Scientist: The target is a gamma-glutamylcyclotransferase family protein from Cytophagales.

Target sequence: MSEYLFTYGTLMKGFDNPFARILQDASEYAGDGHFPGLLYLVSWYPGAVYLEQNPSKVYGEIYKLSEQKELLKQLDEYEDVFEDEKESLYLRKVVPVTRTDGKIIHCWAYLYNQQVHDLPVIPEGDFKKISL

Starting binder: NKKLTLLIRIFRKGKKFIEAQDNPPAKELVEVMSKIVEDPKTSSELIEELSKKLKDYKEKADDNFLNRLIIELAKFVIEVSLELMAQ

Here is the predicted structure of the unmutated complex.
Amino acid sequence: MSEYLFTYGTLMKGFDNPFARILQDASEYAGDGHFPGLLYLVSWYPGAVYLEQNPSKVYGEIYKLSEQKELLKQLDEYEDVFEDEKESLYLRKVVPVTRTDGKIIHCWAYLYNQQVHDLPVIPEGDFKKISL
Amino acid sequence: NKKLTLLIRIFRKGKKFIEAQDNPPAKELVEVMSKIVEDPKTSSELIEELSKKLKDYKEKADDNFLNRLIIELAKFVIEVSLELMAQ
């Protein structure tokens, strides 16, 4: 069980949408971080896979959650996380996130759960740095 | 059909993203996209309607990252729907 969420997509600061506001209202920003993996462009939004030994990083923001149960329920709805994992667009898993100060924080993260082999990789691993 | 299933899932997230906003022109795009995704047999006329609404949206919307994401969703719906019609 983690009290932290790592987000790398449309839930980050600067994305003016109601779900990002729900996160910000129910949490405290706890720094920037990354985990080992690949970040894909899934049409209009990103999808990350966790790859423990991969040299590439997925960059994002860490939030300490204050009302975790209700918040995660709402975010799961936004991320299409279902009881049937096969039907889920994302899976919510705990991953080790390295914060910019080097500290490792185990965070919830929404990991993409559909095929990625035909998707473009975001080479910077940072959704805020893509050129649209 | 895996491509149709993925279209539906990607669109569903985009619908939630847009409908939670106060952005009536983007909601109009979602209305047409919903019809396309739900009924592919009538998609050719709706794809033309979506393309025209998307052109108007691109001309009028502020150039910011949020609007660029909305544009990418609509382009995705058009592109995949055309691919599905061609098979």
């Amino acid at each position: 069980m983690s009290e932290y969420l790592f987000t790398y997509g449309t839930l980050m600061k600067g994305f003016d949408n109601p779900f990002a506001r729900i996160l910000q209202d129910a949490s405290e920003y706890a720094g920037d971080g990354h985990f080992p993996g690949l970040l894909y462009l899934v049409s209009w939004y990103p999808g990350a896979v966790y790859l423990e030994q991969n040299p590439s990083k997925v960059y994002g923001e860490i939030y300490k959650l204050s009302e975790q149960k209700e918040l995660l329920k709402q975010l799961d709805e936004y991320e299409d996380v279902f009881e049937d994992e096969k039907e889920s667009l994302y899976l919510r898993k705990v991953v080790p996130v390295t914060r910019t100060d080097g500290k490792i924080i185990h965070c919830w993260a929404y990991l993409y759960n559909q095929q990625v082999h035909d998707l473009p990789v975001i080479p910077e691993g940072d959704f805020k740095k893509i050129s649209l | 059909n895996k491509k149709l299933t993925l279209l539906i899932r990607i669109f569903r997230k985009g619908k939630k993203f847009i409908e939670a906003q106060d952005n009536p022109p983007a909601k109009e795009l979602v209305e047409v996209m919903s019809k396309i995704v739900e009924d592919p047999k009538t998609s050719s006329e709706l794809i033309e309607e979506l393309s025209k609404k998307l052109k108007d949206y691109k001309e009028k919307a502020d150039d910011n990252f949020l609007n660029r994401l909305i544009i990418e969703l609509a382009k995705f719906v058009i592109e995949v729907s055309l691919e599905l019609m061609a098979q």

All structures and binding outcomes here are computed predictions, and none comes from an assay. What happens with isoleucine in place of Lys13 on the binder?

Colleague: It is predicted to impair binding. Lys13, in helix 1, lies against the target's Trp44, Tyr45, Tyr78 and Leu89 and forms a salt bridge with its Glu79. The variant has no reliable bound structure, but a short, branched, uncharged side chain could not supply that bridge.

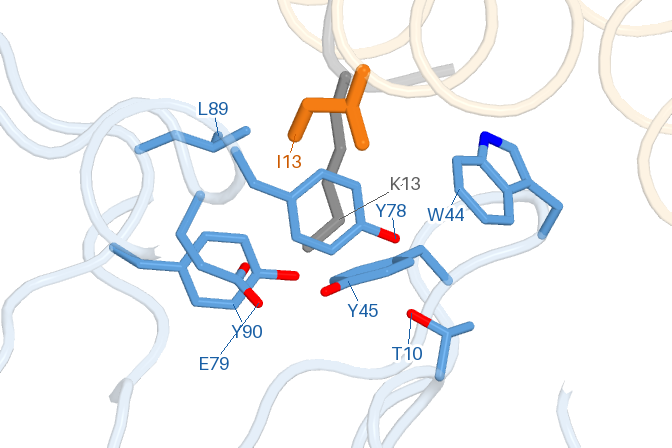
Isoleucine (orange) in place of binder Lys13 (gray), with target residues in blue, including Trp44, Tyr45, Tyr78 and Glu79. In every panel, a dashed line is a polar contact in that particular model; the text counts only contacts that most of the models share.

Scientist: What about valine in place of Ile10, in the same helix?

Colleague: That is strongly favored by the calculation and becomes the current lead. Isoleucine touches the target's Val42, Ser43 and Tyr45. Valine gives up Val42, but its backbone gains a hydrogen bond to target Trp44, perhaps because the smaller side chain lets the helix settle closer.

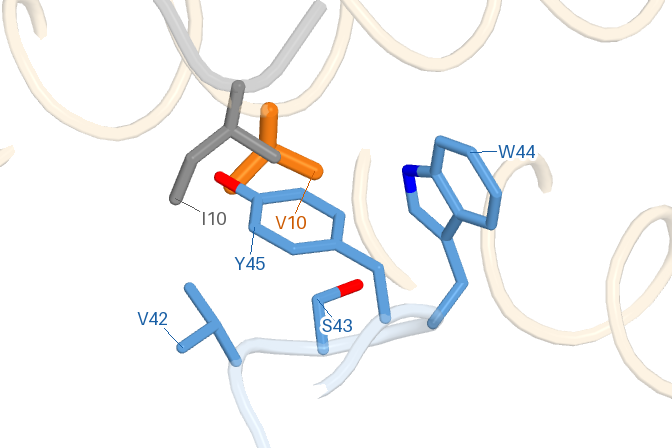
Valine in place of binder Ile10, with target Val42, Ser43, Trp44 and Tyr45.

Scientist: And glutamate in place of Gly14?

Colleague: It scores far below the current lead. This helix 1 glycine only grazes target Trp44. The variant cannot be placed with confidence, so I can only infer that there is little room for a charged side chain.

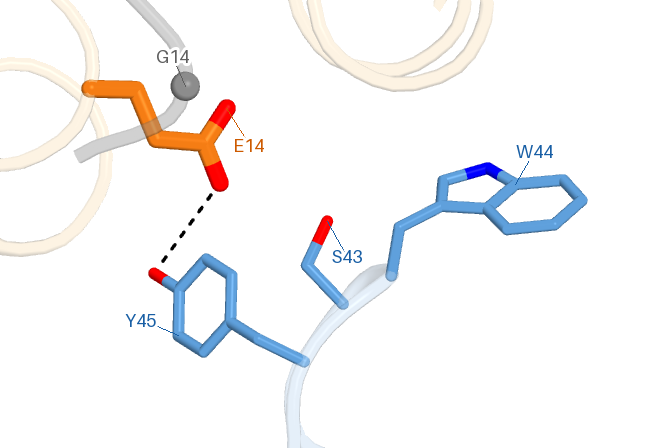
Glutamate in place of binder Gly14, with target Ser43, Trp44 and Tyr45.

Scientist: In helix 4, how does tyrosine in place of Arg68 fare?

Colleague: It is expected to reduce affinity sharply. Arginine rests against target Leu132, whereas tyrosine merely brushes target Ile130 and Ser131. The binder's Arg9, Val10 and Leu69 also lose contacts, suggesting that the rigid ring disturbs the wider fit.

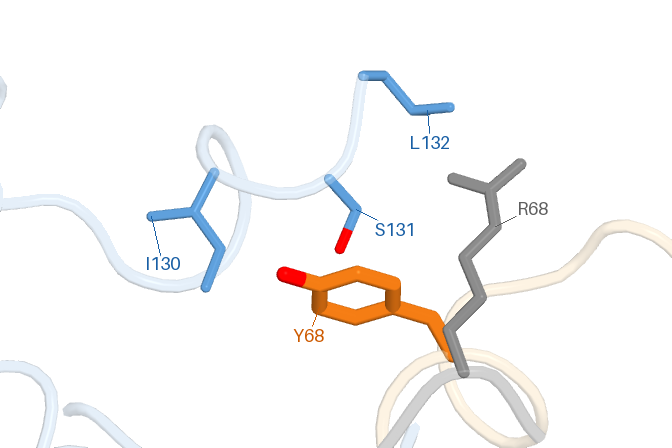
Tyrosine in place of binder Arg68, with target Ile130, Ser131 and Leu132.

Scientist: What does tyrosine in place of Leu69 do?

Colleague: The calculation disfavors it. Leucine reaches from helix 4 into a hydrophobic cluster of target Phe15, Trp44, Phe127 and Leu132. Tyrosine meets target Tyr45 instead, and binder Val10 loses its backbone hydrogen bond. The ring probably fits the cluster poorly.

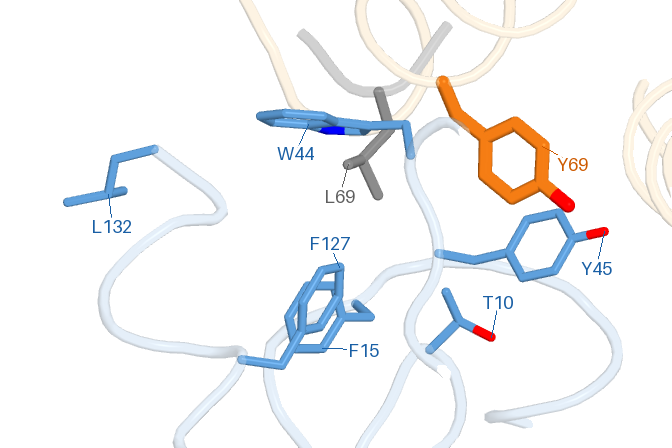
Tyrosine in place of binder Leu69, with target Phe15, Trp44, Tyr45, Phe127 and Leu132.

Scientist: How about lysine in place of Arg68?

Colleague: Predicted binding is about the same, so the current lead stays. Lysine, also long, flexible and positive, keeps the contact with target Leu132. Binder Leu69 loses touch with that residue, apparently at little cost.

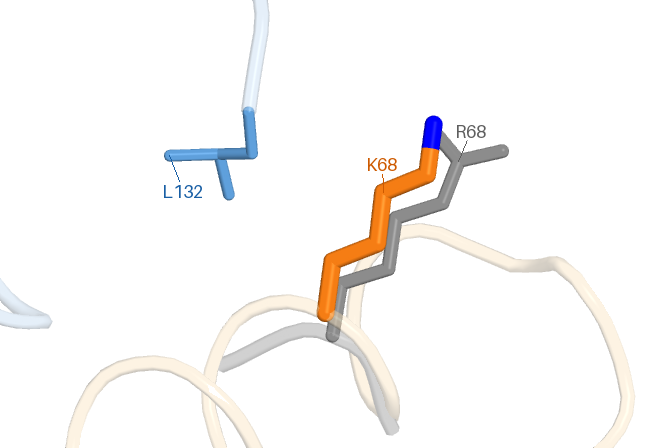
Lysine in place of binder Arg68, with target Leu132.

Scientist: And phenylalanine in place of Gly14?

Colleague: That is predicted to impair binding severely. Where glycine skims target Trp44, phenylalanine yields no dependable complex. With both an acidic and an aromatic replacement faring badly, lack of space is the likelier explanation than charge.

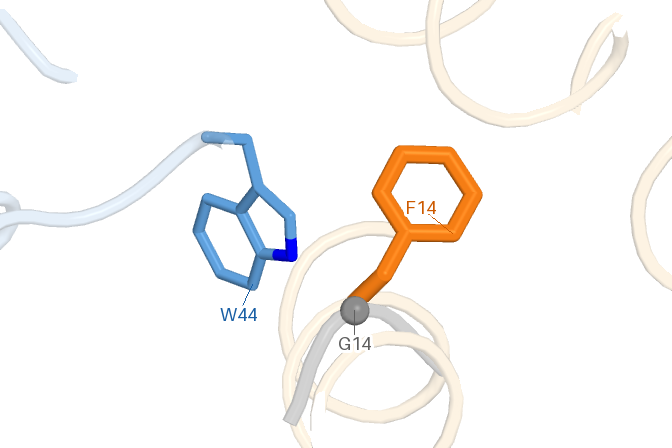
Phenylalanine in place of binder Gly14, with target Trp44.

Scientist: What comes of asparagine in place of Phe76, in helix 4?

Colleague: It is heavily disfavored by the calculation. The ring's packing against target Ser43 gives way to a hydrogen bond. Contacts shift elsewhere too: binder Val10 loses its bond to target Trp44, and binder Arg9 takes over from Arg12 in the salt bridge to target Asp80. A small polar group seems a poor substitute for the ring's surface.

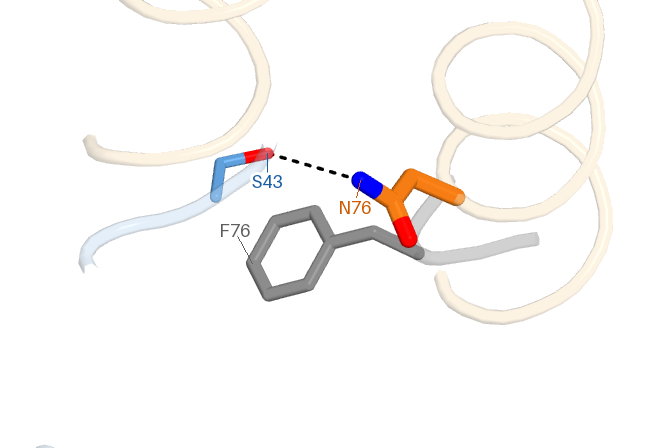
Asparagine in place of binder Phe76, with target Ser43.

Scientist: And tryptophan in place of Phe76?

Colleague: This variant scores below the current lead. Tryptophan still lies against target Ser43, but binder Val10 no longer does. The larger ring may hold that part of the target away from helix 1.

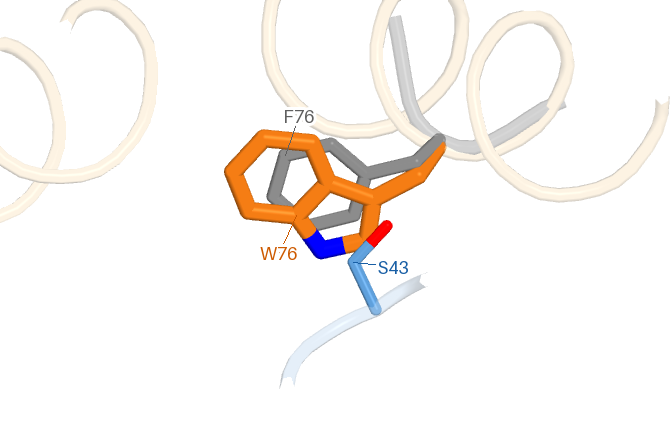
Tryptophan in place of binder Phe76, with target Ser43.

Scientist: What about glycine in place of Ala20, at the end of helix 1?

Colleague: It is expected to enhance affinity and joins Val10 in the current lead. Alanine's contact with target Pro18 is replaced by a hydrogen bond from the glycine backbone to target Arg21, and binder Gln21 bonds to the backbone of target Asp16. Glycine's flexibility may permit this arrangement, which seems to outweigh a lost salt bridge between binder Arg9 and target Glu87.

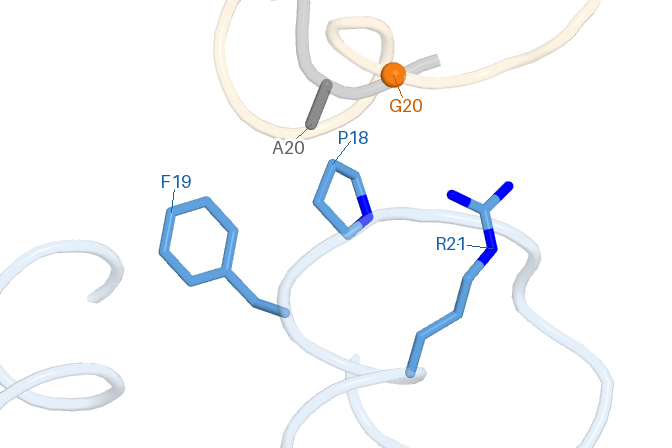
Glycine in place of binder Ala20, with target Pro18, Phe19 and Arg21.

Scientist: How does proline in place of Asp62 do?

Colleague: It scores far above the current lead and is carried forward. Neither residue at this loop position makes a lasting contact with the target, yet binder Arg9 regains its salt bridge to target Glu87 and its hydrogen bond and packing with target Gln114. Proline may stiffen the loop in a useful shape, though local contacts cannot explain the gain.

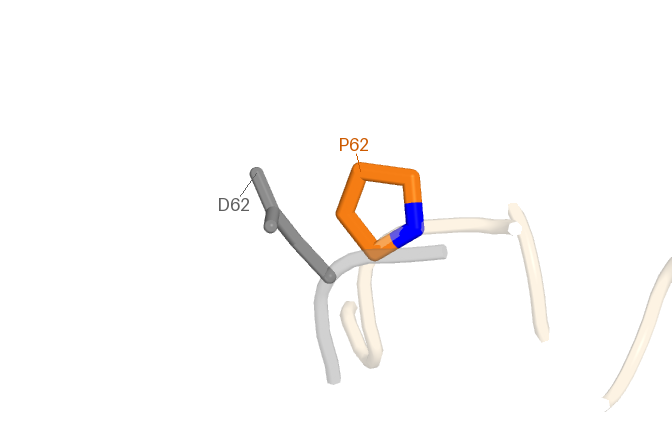
Proline in place of binder Asp62, with no target residue near enough to be drawn.

Scientist: What happens with tyrosine in place of Phe65, in helix 4?

Colleague: It is predicted to impair binding. Both rings sit against target Phe15, Phe127, Ile130 and Leu132, and tyrosine adds a hydrogen bond to the backbone of that Phe127. The contacts don't account for the decline, although burying a hydroxyl may cost more than the bond repays.

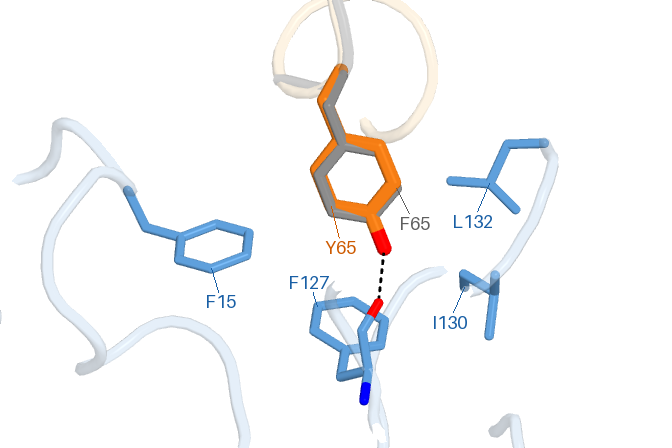
Tyrosine in place of binder Phe65, with target Phe15, Phe127, Ile130 and Leu132.

Scientist: And histidine in place of Phe17, in helix 1?

Colleague: It scores about level with the current lead and is not kept. Histidine preserves the packing against target Asn17 and Trp44, loses target Thr10, and hydrogen-bonds to that asparagine. This partly polar spot appears to accept either ring.

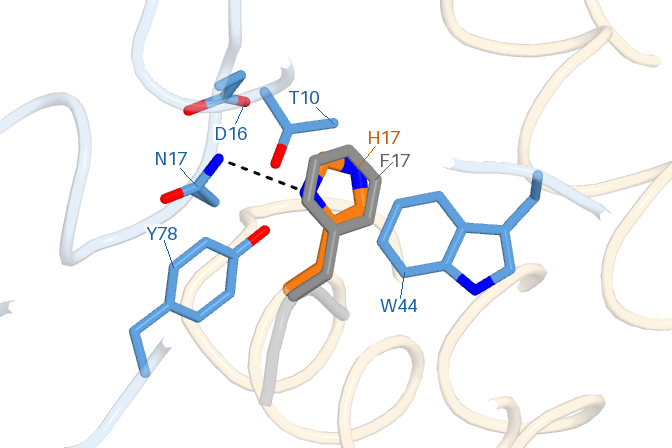
Histidine in place of binder Phe17, with target Thr10, Asn17 and Trp44.

Scientist: What about lysine in place of Leu69?

Colleague: That is expected to reduce affinity greatly. Lysine touches target Ser43 and Trp44 but abandons leucine's other partners, Phe15, Phe127 and Leu132. Binder Phe65 also loses part of its hold on the cluster, which likely accommodates a charge poorly.

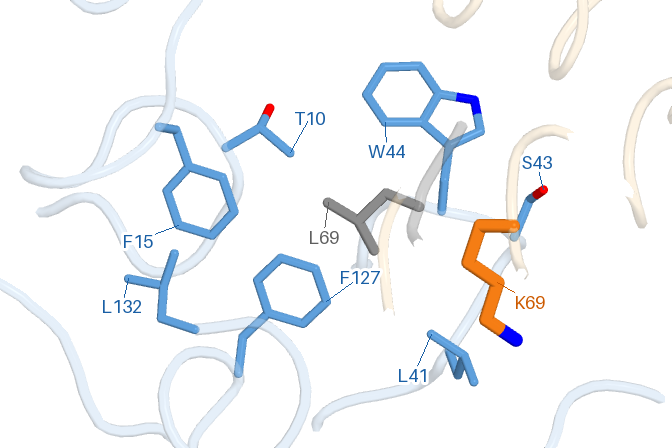
Lysine in place of binder Leu69, with target Phe15, Ser43, Trp44, Phe127 and Leu132.

Scientist: How does tyrosine in place of Phe76 compare?

Colleague: It is disfavored by the calculation. The ring stays on target Ser43, but binder Val10 loses that contact, as it does with tryptophan, and binder Arg9 lets go of target Gln114. Even an added hydroxyl may be enough to shift helix 1.

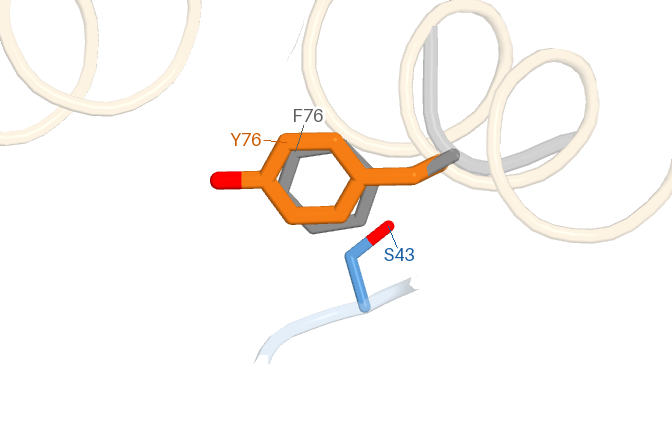
Tyrosine in place of binder Phe76, with target Ser43.

Scientist: And methionine in place of Lys13?

Colleague: The variant scores below the current lead. Methionine retains the packing against target Trp44, Tyr45, Tyr78 and Leu89 but cannot form the salt bridge to target Glu79. Together with the isoleucine result, this suggests that lysine's charge matters.

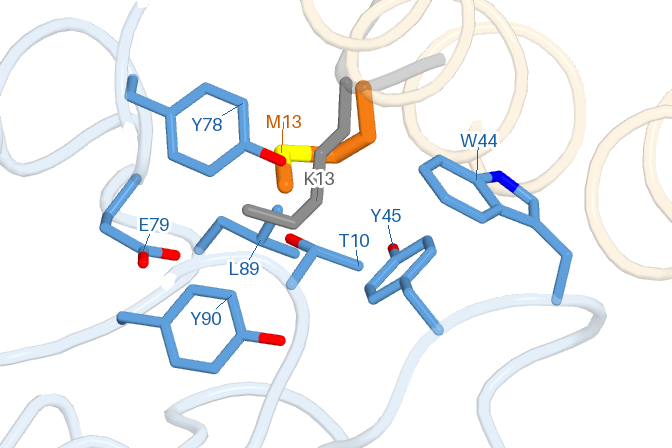
Methionine in place of binder Lys13, with target Trp44, Tyr45, Tyr78, Glu79 and Leu89.

Scientist: What does serine in place of Arg68 do?

Colleague: Expected affinity is essentially unchanged, and arginine stays. Serine still touches target Leu132, so neither length nor positive charge seems necessary here. Of the replacements tried, only tyrosine loses that contact.

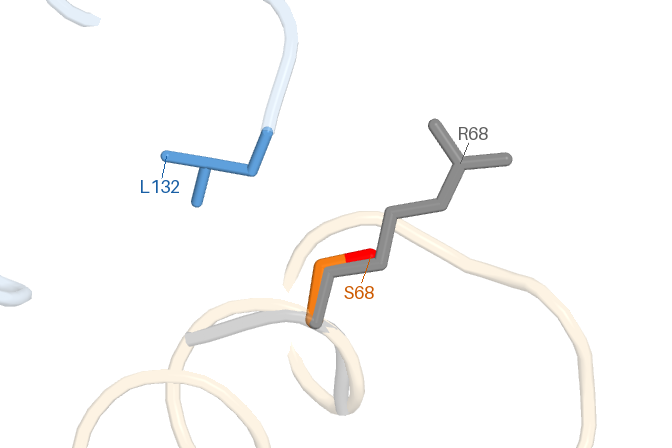
Serine in place of binder Arg68, with target Leu132.

Scientist: How about phenylalanine in place of Leu69?

Colleague: The calculation strongly disfavors it. No trustworthy bound arrangement emerges to compare with leucine's fit among target Phe15, Trp44, Phe127 and Leu132. Since phenylalanine is hydrophobic too, size and shape probably count as well.

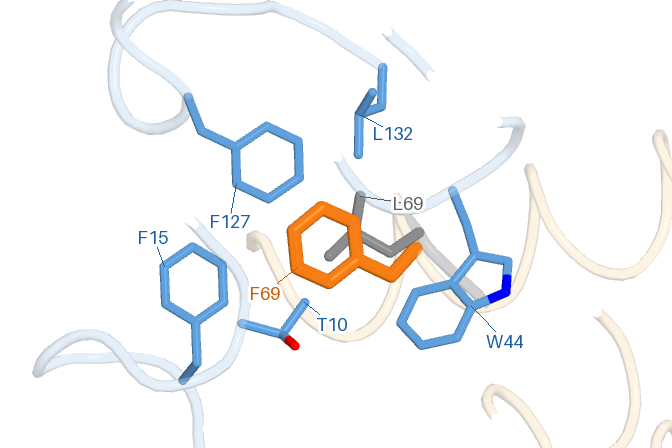
Phenylalanine in place of binder Leu69, with target Phe15, Trp44, Phe127 and Leu132.

Scientist: And histidine in place of Arg9, in helix 1?

Colleague: The calculation has no real preference, so the current lead stands. Histidine keeps the contact with target Leu89 but loses arginine's links to target Glu87 and Gln114. A new hydrogen bond to target Asp80 may compensate.

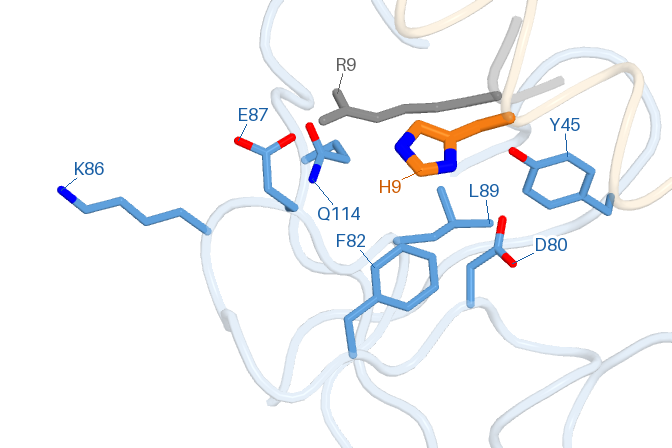
Histidine in place of binder Arg9, with target Asp80, Glu87, Leu89 and Gln114.

Scientist: Which design is best overall?

Colleague: The one with valine in place of Ile10, glycine in place of Ala20 and proline in place of Asp62. It is predicted to bind far better than the start, and its interface is modelled with confidence.

Final binder: NKKLTLLIRVFRKGKKFIEGQDNPPAKELVEVMSKIVEDPKTSSELIEELSKKLKDYKEKAPDNFLNRLIIELAKFVIEVSLELMAQ

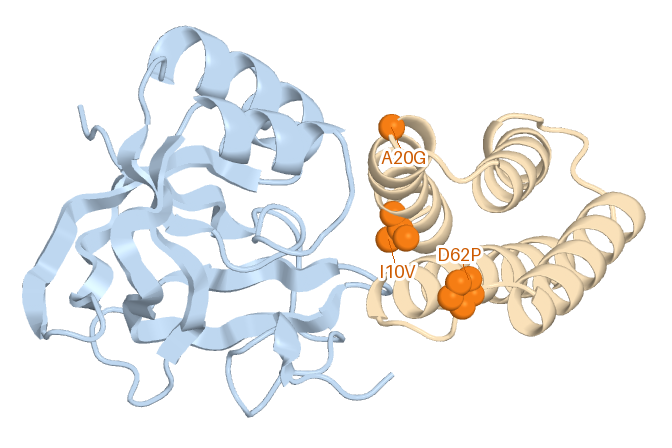
The final complex, with the target pale blue, the binder pale orange and side chains that differ from the start as orange spheres.

Scientist: So what does this target want from a binder?

Colleague: The predictions favor two helices gathered around target Trp44. On binder helix 1, they prefer compact valine at position 10, glycine at 14, and lysine at 13, whose chain lies along the target's aromatic rings while its charge pairs with target Glu79. Binder Arg12 and Lys16 add salt bridges to target Asp80, though no variant tests them.

On binder helix 4, they favor phenylalanine at 65 and leucine at 69 against the target's Phe15, Phe127 and Leu132, with phenylalanine at 76 over target Ser43. Glycine at binder position 20 and proline at 62 are also preferred, possibly for their effects on the backbone. There is more freedom at 9 and 17, which tolerate histidine, and at 68, which tolerates lysine or serine.

The predictions argue against large side chains at 14, loss of the charge at 13, tyrosine at 65 or 68, rings or a positive charge at 69, and larger or more polar residues at 76. At 65 and 76, an added hydrogen bond is not enough to make a more polar side chain preferable to phenylalanine.